# Tuning a nanobody against a Lysinibacillus DUF4314 protein

The surface of interest on the target, a DUF4314 domain-containing protein from Lysinibacillus, is a patch of beta strands and adjoining loops. It offers a phenylalanine and a methionine for nonpolar packing, glycines that leave the backbone accessible, and the charged side chains of two lysines and a glutamate.

Target sequence: MSAFIQELVEGRKAIFVGGATVITRRGIDDPYSPIKEGTKGKVMHVDDIGTVHIFWENGLCLGAALEDNVEIYV

Starting nanobody (VHH) sequence: EVQLQASGGGLVQAGGSLRLSCAASRSTSRILFMGWYRQAPGKQRELVASIYSDGTTDYPDSVKGRFAISRDNAENTVYLQMNSLKPEDTAVYYCNTWTDRGQDFWGQGTQVTVSS

Backbone model:
Amino acid sequence: MSAFIQELVEGRKAIFVGGATVITRRGIDDPYSPIKEGTKGKVMHVDDIGTVHIFWENGLCLGAALEDNVEIYV
Amino acid sequence: EVQLQASGGGLVQAGGSLRLSCAASRSTSRILFMGWYRQAPGKQRELVASIYSDGTTDYPDSVKGRFAISRDNAENTVYLQMNSLKPEDTAVYYCNTWTDRGQDFWGQGTQVTVSS
Repeated sequence: MSAFIQELVEGRKAIFVGGATVITRRGIDDPYSPIKEGTKGKVMHVDDIGTVHIFWENGLCLGAALEDNVEIYV
Repeated sequence: EVQLQASGGGLVQAGGSLRLSCAASRSTSRILFMGWYRQAPGKQRELVASIYSDGTTDYPDSVKGRFAISRDNAENTVYLQMNSLKPEDTAVYYCNTWTDRGQDFWGQGTQVTVSS
């Protein structure tokens, strides 16, 4: 894994701590379980490739990869 | 709105066990997440156990294998079994719920103190 990607993954782990509430303002385009824009979720954990594993308010569990839109919701 | 009542904290020697409980009041909102957090002085609050509406559980590495969360769906009560306790587990423990309306509700903390 490149040093640039590793730095991005470390940054995500610091921001998306377990139990944090998040939102996707643009949605997440997934062929099986798309998440609509404006959906909120609860962070489970961030894995070693930087995917944020999220339990969404619609009842789905779907990870947000490095390129996916997700941010902390207050 | 959901009201949470946590109990079961106390003083225990290292290697000991405690069981925390958290009863949630009845609500029209659907509870999607119930969890236990802890906060030690000077530290950020951290999630130590979670259970989701689909039955999935999750734990950070610091407590995995020592803590177990369970739920009694009939009573909206969540439990945290804490085994092999260490002095670094000393903290105020809080229960929390998160609902299908995107709302967090928090219980009062219960102190857990683990002496060496």

Residues are numbered sequentially along each chain, not by an antibody scheme. Every structure and binding outcome here comes from computation rather than experiment. Each mutant is compared with the parent sequence, meaning the best design so far. The first parent is the starting nanobody, which has no reliably modelled position on the target.

Mutant 1. Predicted affinity after L32E stands below that of the parent sequence. The swap puts a negative charge in place of a nonpolar leucine in CDR1, the first of the binder's three variable loops. Neither version docks convincingly, so no contact can be blamed, and Leu32 stays.

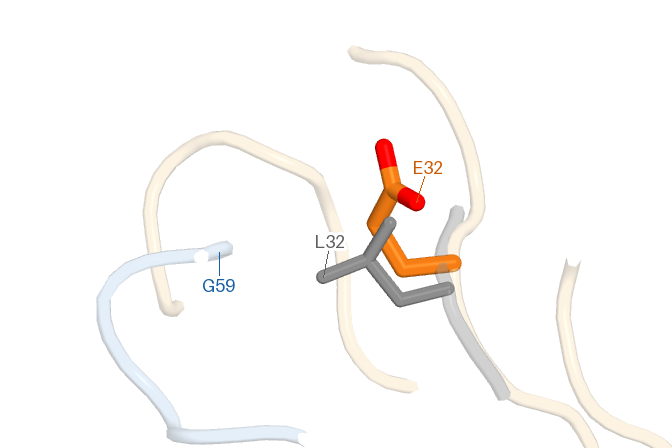
L32E near target Gly59, with the old binder laid onto the new pose; close-ups show the old side chain in gray, the new one in orange and target residues in blue. Throughout, dashed lines are the polar contacts of just the one model drawn; the text goes by what most predictions agree on, which may be fewer bonds.

Mutant 2. D58S and D104Y on the binder: predicted binding is down against the parent sequence. Aspartates in CDR2 and CDR3 give way to a small hydroxyl side chain and a large aromatic one. With no trustworthy pose before or after, the loss has no structural explanation, and both swaps are dropped.

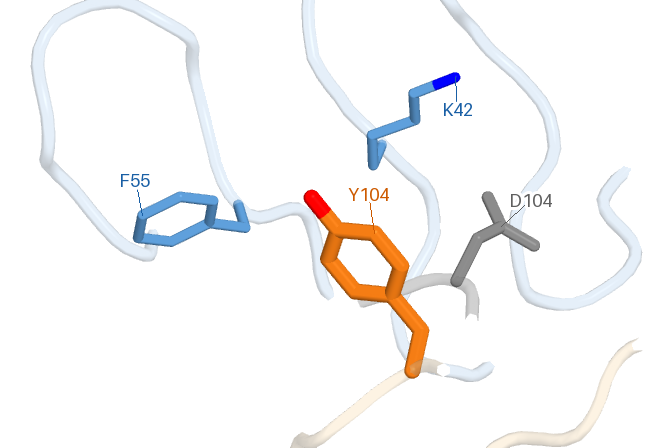
D104Y near target Lys42 and Phe55, with the old binder laid onto the new pose.

Mutant 3. The binder is altered by Y52R and D104S, and its modelled grip loosens. Adding an arginine to CDR2 and removing an aspartate from CDR3 both make it more positive. That might be unwelcome near the target's lysines, but the binder's placement is too uncertain to say.

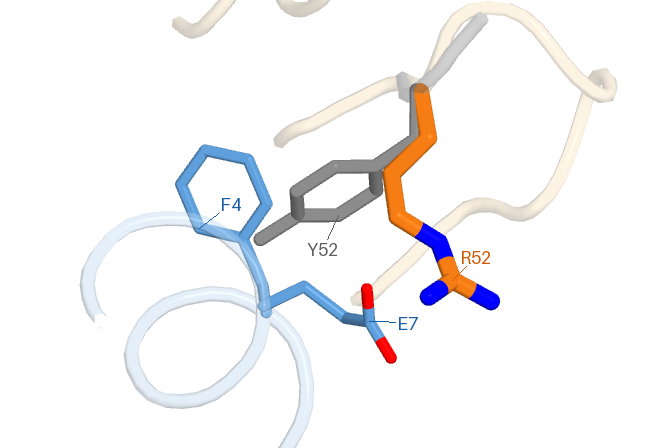
Y52R near target Phe4 and Glu7, with the old binder laid onto the new pose.

Mutant 4. With T99V, computed binding is essentially unaffected. Valine keeps the branched shape of this CDR3 threonine while replacing its hydroxyl with a methyl group. Neither version finds a definite site, so the result says little about what an interface would need here. Thr99 stays.

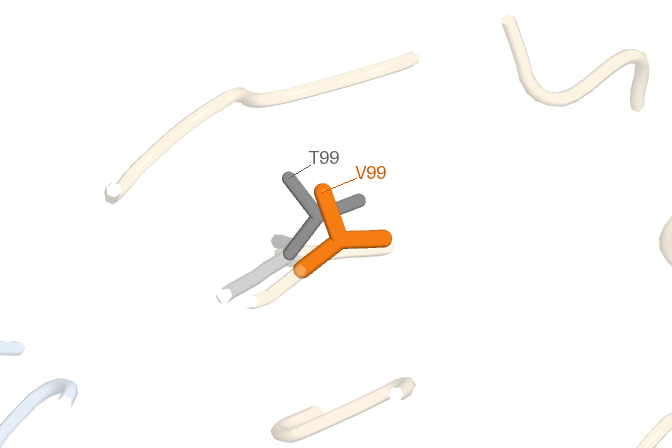
T99V, with no target residue close enough to be drawn.

Mutant 5. Bottom line on D58N with W98Y: poorer predicted binding. The first swap neutralizes a CDR2 charge, and the second gives CDR3 a smaller aromatic side chain tipped with a hydroxyl. The docking remains unresolved, and the starting sequence remains the parent.

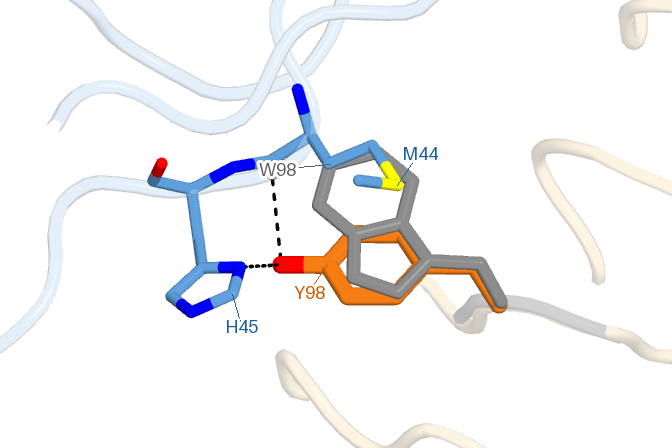
W98Y near target Met44 and His45, with the old binder laid onto the new pose.

Mutant 6. Predicted affinity after D54N and W98F stands far above that of the parent sequence, and a well-defined complex appears. In CDR2, the now neutral Asn54 rests against target Phe55. In CDR3, Phe98 lies across target Lys40, Gly41, Lys42 and Glu57. Because glycine has no side chain, a flat ring can plausibly settle close to the strand there, flanked by the hydrocarbon stems of the charged residues. The swaps arrive together, so neither takes sole credit, and both are carried forward.

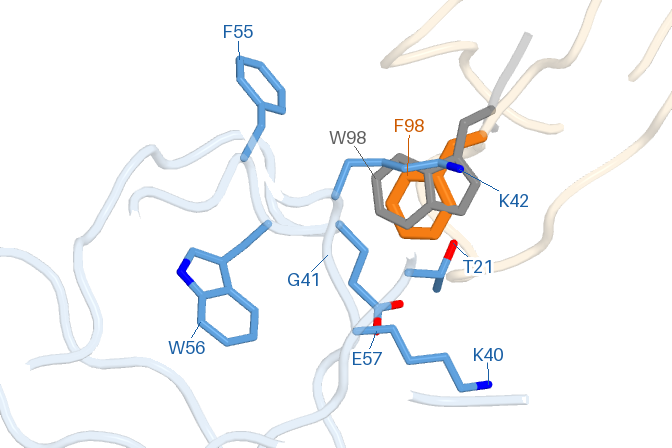
W98F among target Thr21, Lys40, Gly41, Lys42 and Glu57.

Mutant 7. Y52V and N54W on the binder: computed binding is sharply down. Binder Tyr52 touches both Met44 and Phe55 of the target, whereas the shorter valine reaches only Phe55. Trp54 keeps target Phe55 and adds Cys61, and framework Leu47 picks up target Gly19. The new contacts evidently do not compensate, perhaps because Met44 is less well covered or because tryptophan is too bulky. Neither swap is kept.

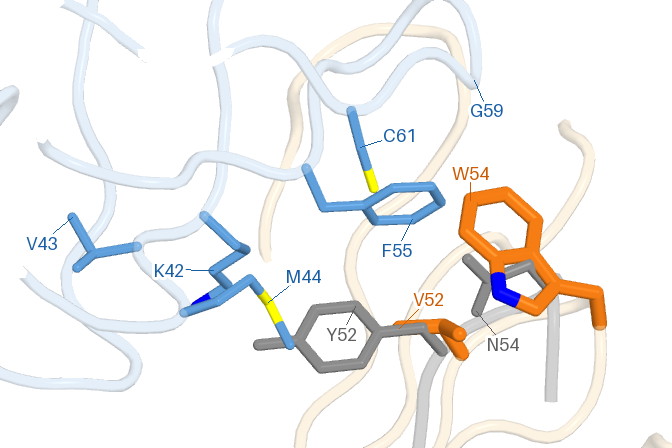
Y52V and N54W beside target Met44, Phe55 and Cys61.

Mutant 8. The binder is altered by F98I, and its predicted grip loosens greatly. The ring that lay over target Lys40, Gly41, Lys42 and Glu57 is gone, and the binder can no longer be placed with confidence. This single swap isolates position 98. Isoleucine is also hydrophobic, so the site seems to need the flat shape of phenylalanine as well as its nonpolar character.

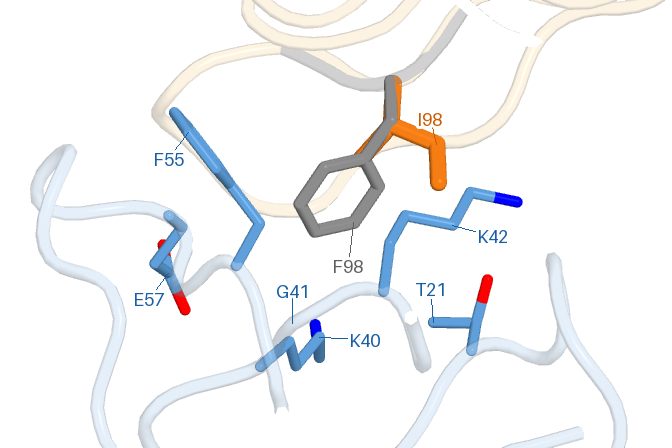
F98I laid onto the earlier design's pose, near target Lys40, Gly41, Lys42 and Glu57.

Mutant 9. With Y52F and F98T, modelled binding suffers badly. The parent's packing, from position 52 onto target Met44 and Phe55 and from position 98 around target Gly41, gives way to an uncertain pose. Small, branched Thr98 is the likelier cause given the isoleucine result, although this pair cannot separate the two swaps.

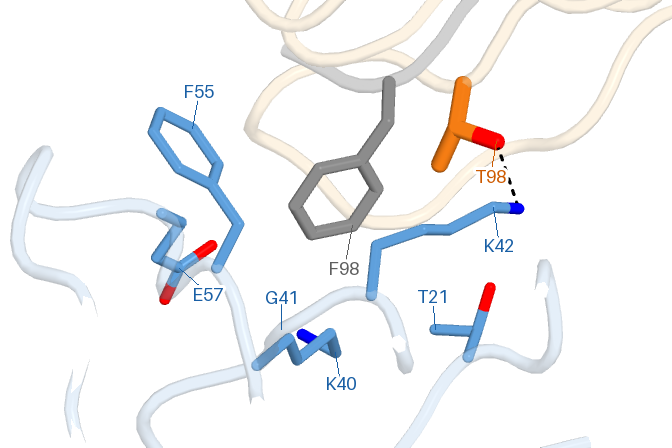
F98T with target Thr21, Lys40, Gly41, Lys42 and Glu57.

Mutant 10. Bottom line on L32K with F33K: poorer predicted binding, in a different pose. In the parent's CDR1, Leu32 leans on target Phe55 and Glu57, and Phe33 on target Lys42. In the mutant, Lys32 meets target Ile49 instead, and Lys33 has no lasting partner. Two positive charges probably make poor substitutes for nonpolar packing so close to a target lysine.

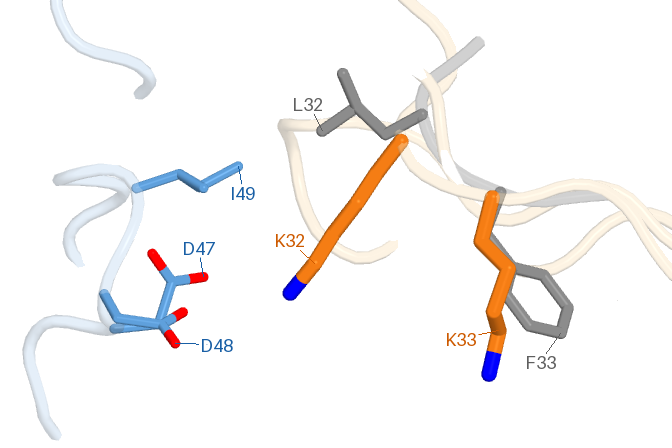
L32K and F33K near target Asp47, Asp48 and Ile49, with the old binder laid onto the new pose.

Mutant 11. Computed affinity after F98Y and T99S stands far below that of the parent sequence, and the defined pose is lost. The changes look small: the ring over target Gly41 gains a hydroxyl, and binder residue 99, which only grazes target Glu57, loses a methyl. The hydroxyl may not fit, or serine may support the loop less well. Phe98 and Thr99 both stay.

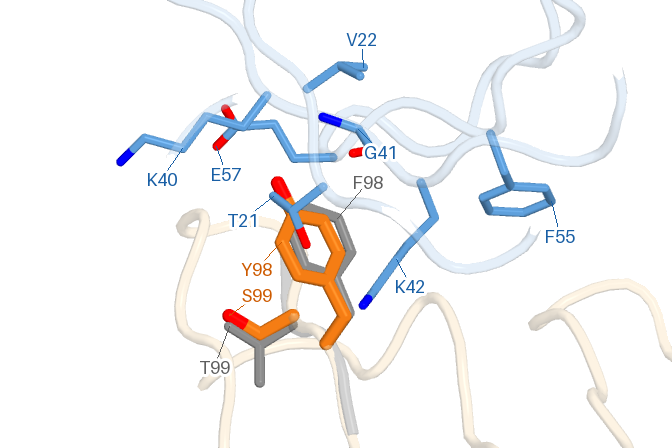
F98Y and T99S laid onto the earlier design's pose, near target Thr21, Val22, Gly41 and Glu57.

Mutant 12. Y52M on the binder: predicted binding is down. Methionine keeps the tyrosine's contacts with target Met44 and Phe55 and adds Cys61, while framework Tyr37 gains a contact with target Gly19. Touching more residues need not mean a better fit. A rigid ring probably suits this nonpolar patch better than a flexible chain does.

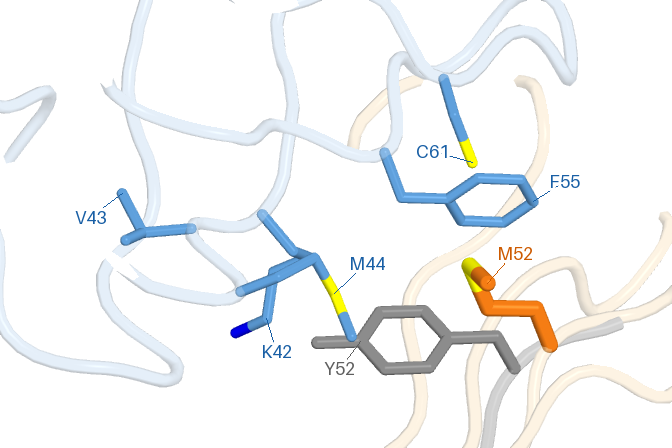
Y52M beside target Met44, Phe55 and Cys61.

Mutant 13. The binder is altered by D58V, and its modelled grip tightens. This CDR2 position only brushes target Met44, both before and after, so direct contact explains little. Removing a charge from the edge of a nonpolar patch may help, as may a new contact between binder Phe33 and target Gly19. Val58 joins the parent sequence.

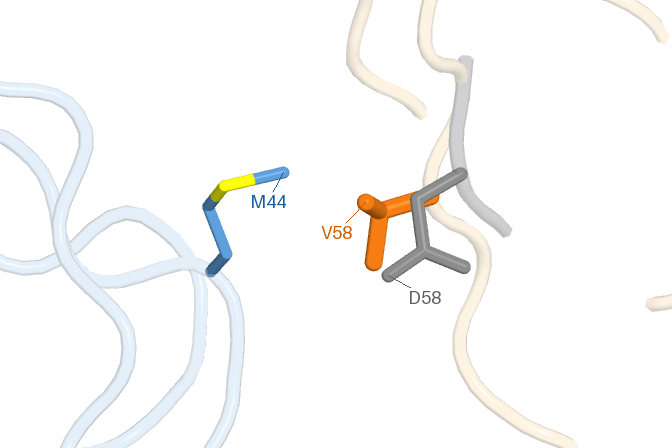
D58V beside target Met44.

Mutant 14. With F33W and D100P, predicted binding suffers heavily, and no dependable pose remains. Binder Phe33 sits against target Gly19 and Lys42, where a larger ring may not fit. Binder Asp100 hardly reaches target Glu57, but proline restricts the backbone and could reshape CDR3 close to Phe98. Either swap could be responsible, and both are discarded.

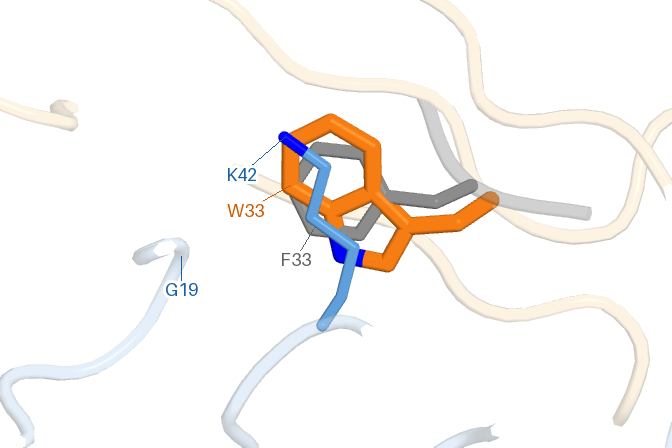
F33W with target Gly19 and Lys42.

Mutant 15. Bottom line on Y52F with R101H: improved predicted binding. In the current parent, Tyr52 hydrogen-bonds to the backbone of target Val43. Phe52 gives up that bond, keeps target Met44 and Phe55, and adds packing against Lys42, which suggests that the ring matters more than the hydroxyl. In CDR3, His101 skims target Glu57 just as arginine did, though it carries less positive charge. The credit cannot be divided, and both swaps are carried forward.

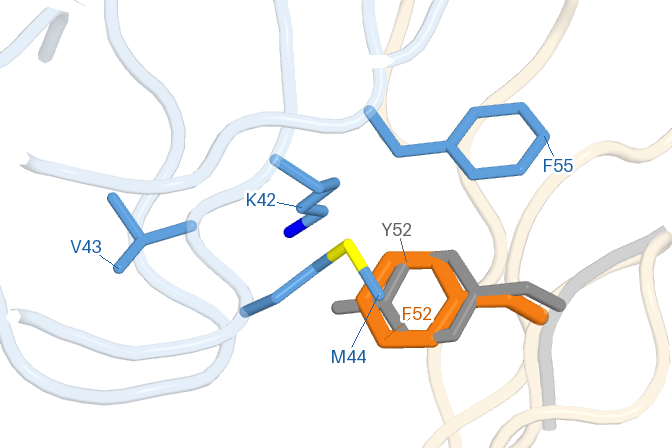
Y52F among target Lys42, Val43, Met44 and Phe55.

Mutant 16. Expected affinity after N96D stands about level with that of the parent sequence. At the base of CDR3, a hydrogen bond to target Lys42 becomes a salt bridge. The added attraction may be offset by the cost of stripping water from a carboxylate. Asn96 is retained.

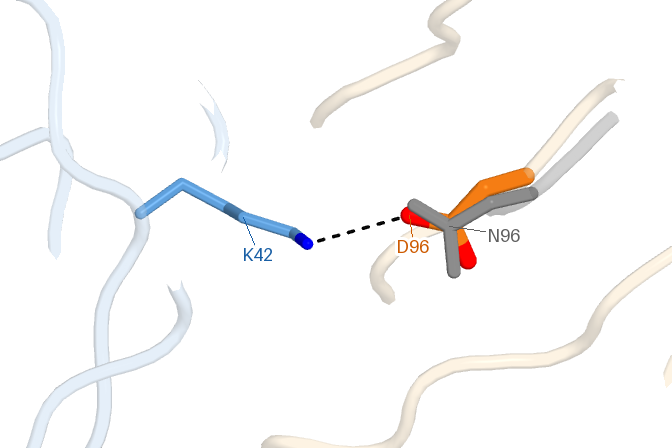
N96D beside target Lys42.

Mutant 17. T99V on the binder: computed binding is far down. Position 99 loses its faint contact with target Glu57, and neighbouring Phe98 loses contact with target Thr21. These changes seem too small to explain the drop, so the threonine hydroxyl may help to hold CDR3 in shape. The same swap is neutral in mutant 4, presumably because that parent has no settled interface to disturb.

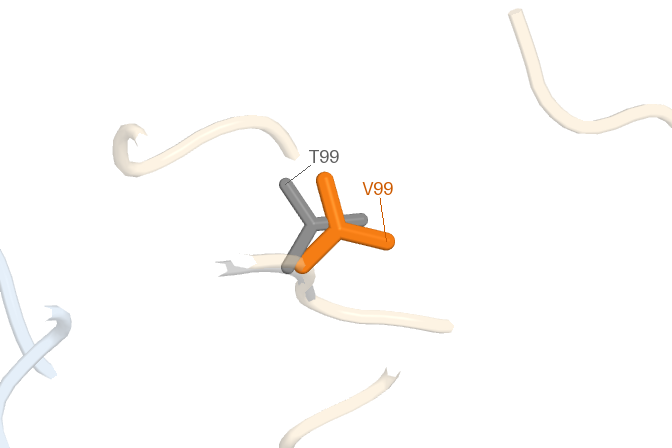
T99V, with no target residue near enough to appear.

Mutant 18. The binder is altered by T57I and T99V, and its predicted grip is greatly loosened. Position 57 in CDR2 makes no persistent target contact as either residue. The links from binder positions 99 and 98 to target Glu57 and Thr21, respectively, disappear again, while framework Leu47 gains target Gly19. T99V alone produces a large loss, and T57I does not rescue it.

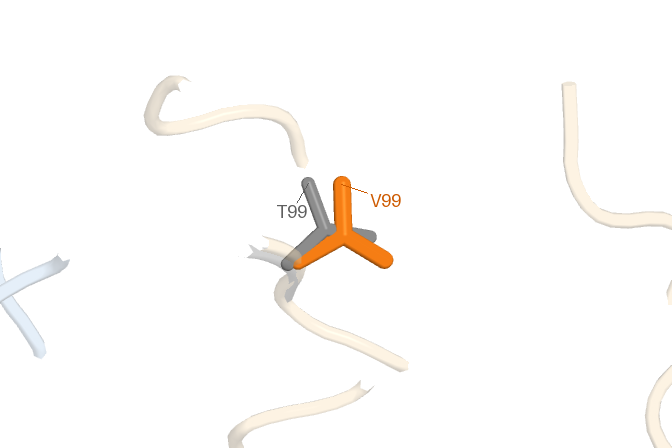
T99V in the double mutant, with no target residue within drawing range.

Mutant 19. With T28D and H101S, modelled binding is about unchanged, and the parent sequence stays. Position 28 in CDR1 has no stable target partner either way, and Ser101 meets target Glu57 as lightly as histidine does. The mutant also loses the hydrogen bond from binder Asn96 to target Lys42 and the contact of binder Phe98 with target Thr21. Losing the latter is therefore unlikely to explain the T99V results by itself.

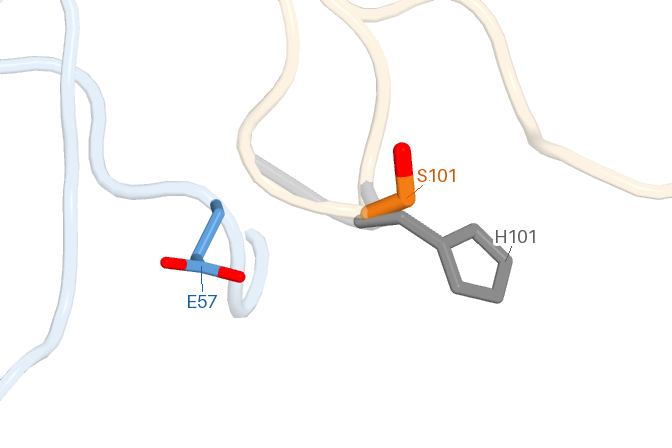
H101S near target Glu57.

The best design overall is mutant 15, which carries Y52F, D54N, D58V, W98F and R101H. It has a confidently modelled interface and is predicted to bind far better than the starting nanobody.

Final sequence: EVQLQASGGGLVQAGGSLRLSCAASRSTSRILFMGWYRQAPGKQRELVASIFSNGTTVYPDSVKGRFAISRDNAENTVYLQMNSLKPEDTAVYYCNTFTDHGQDFWGQGTQVTVSS

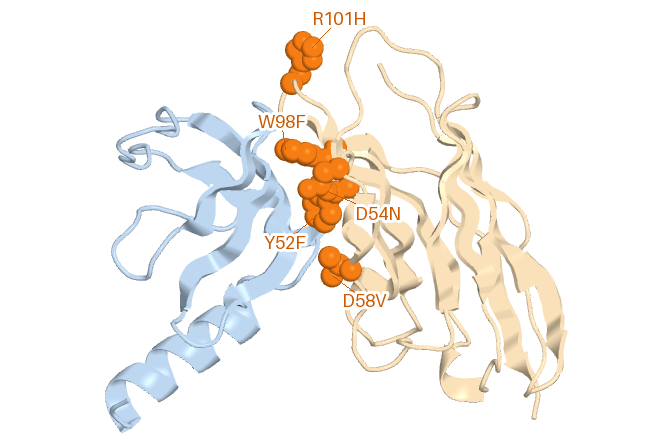
The whole final complex, with the target in pale blue, the binder in pale orange and the side chains that differ from the start as orange spheres.

The predictions favor a binder that lays plain aromatic rings on this target's strands. The clearest preference is for phenylalanine at binder position 98, over target Gly41 and among Thr21, Lys40, Lys42 and Glu57. A second phenylalanine at position 52 covers target Lys42, Met44 and Phe55. Around it, binder Leu32 and Asn54 also meet Phe55, and binder Thr56 meets Met44, with valine preferred to aspartate at nearby position 58. Binder Phe33 adds a third ring against target Gly19 and Lys42.

Polar contacts surround this packing in the final model. Binder Asp104 forms a salt bridge with target Lys42 and a hydrogen bond with Thr21, and position 96 engages the same lysine about equally well as asparagine or aspartate. Binder Tyr37 hydrogen-bonds to the backbone of target Gly19, and the backbone of binder Gly102 to target Glu57, though no swap tests either position.

The predictions also favor keeping Thr99, despite its slight contact with the target. They argue against isoleucine at 98, methionine at 52 and valine at 99, each tested alone. On the weaker evidence of paired swaps, they discourage lysines at 32 and 33, tryptophan at 33 or 54, valine at 52, tyrosine or threonine at 98, and proline at 100.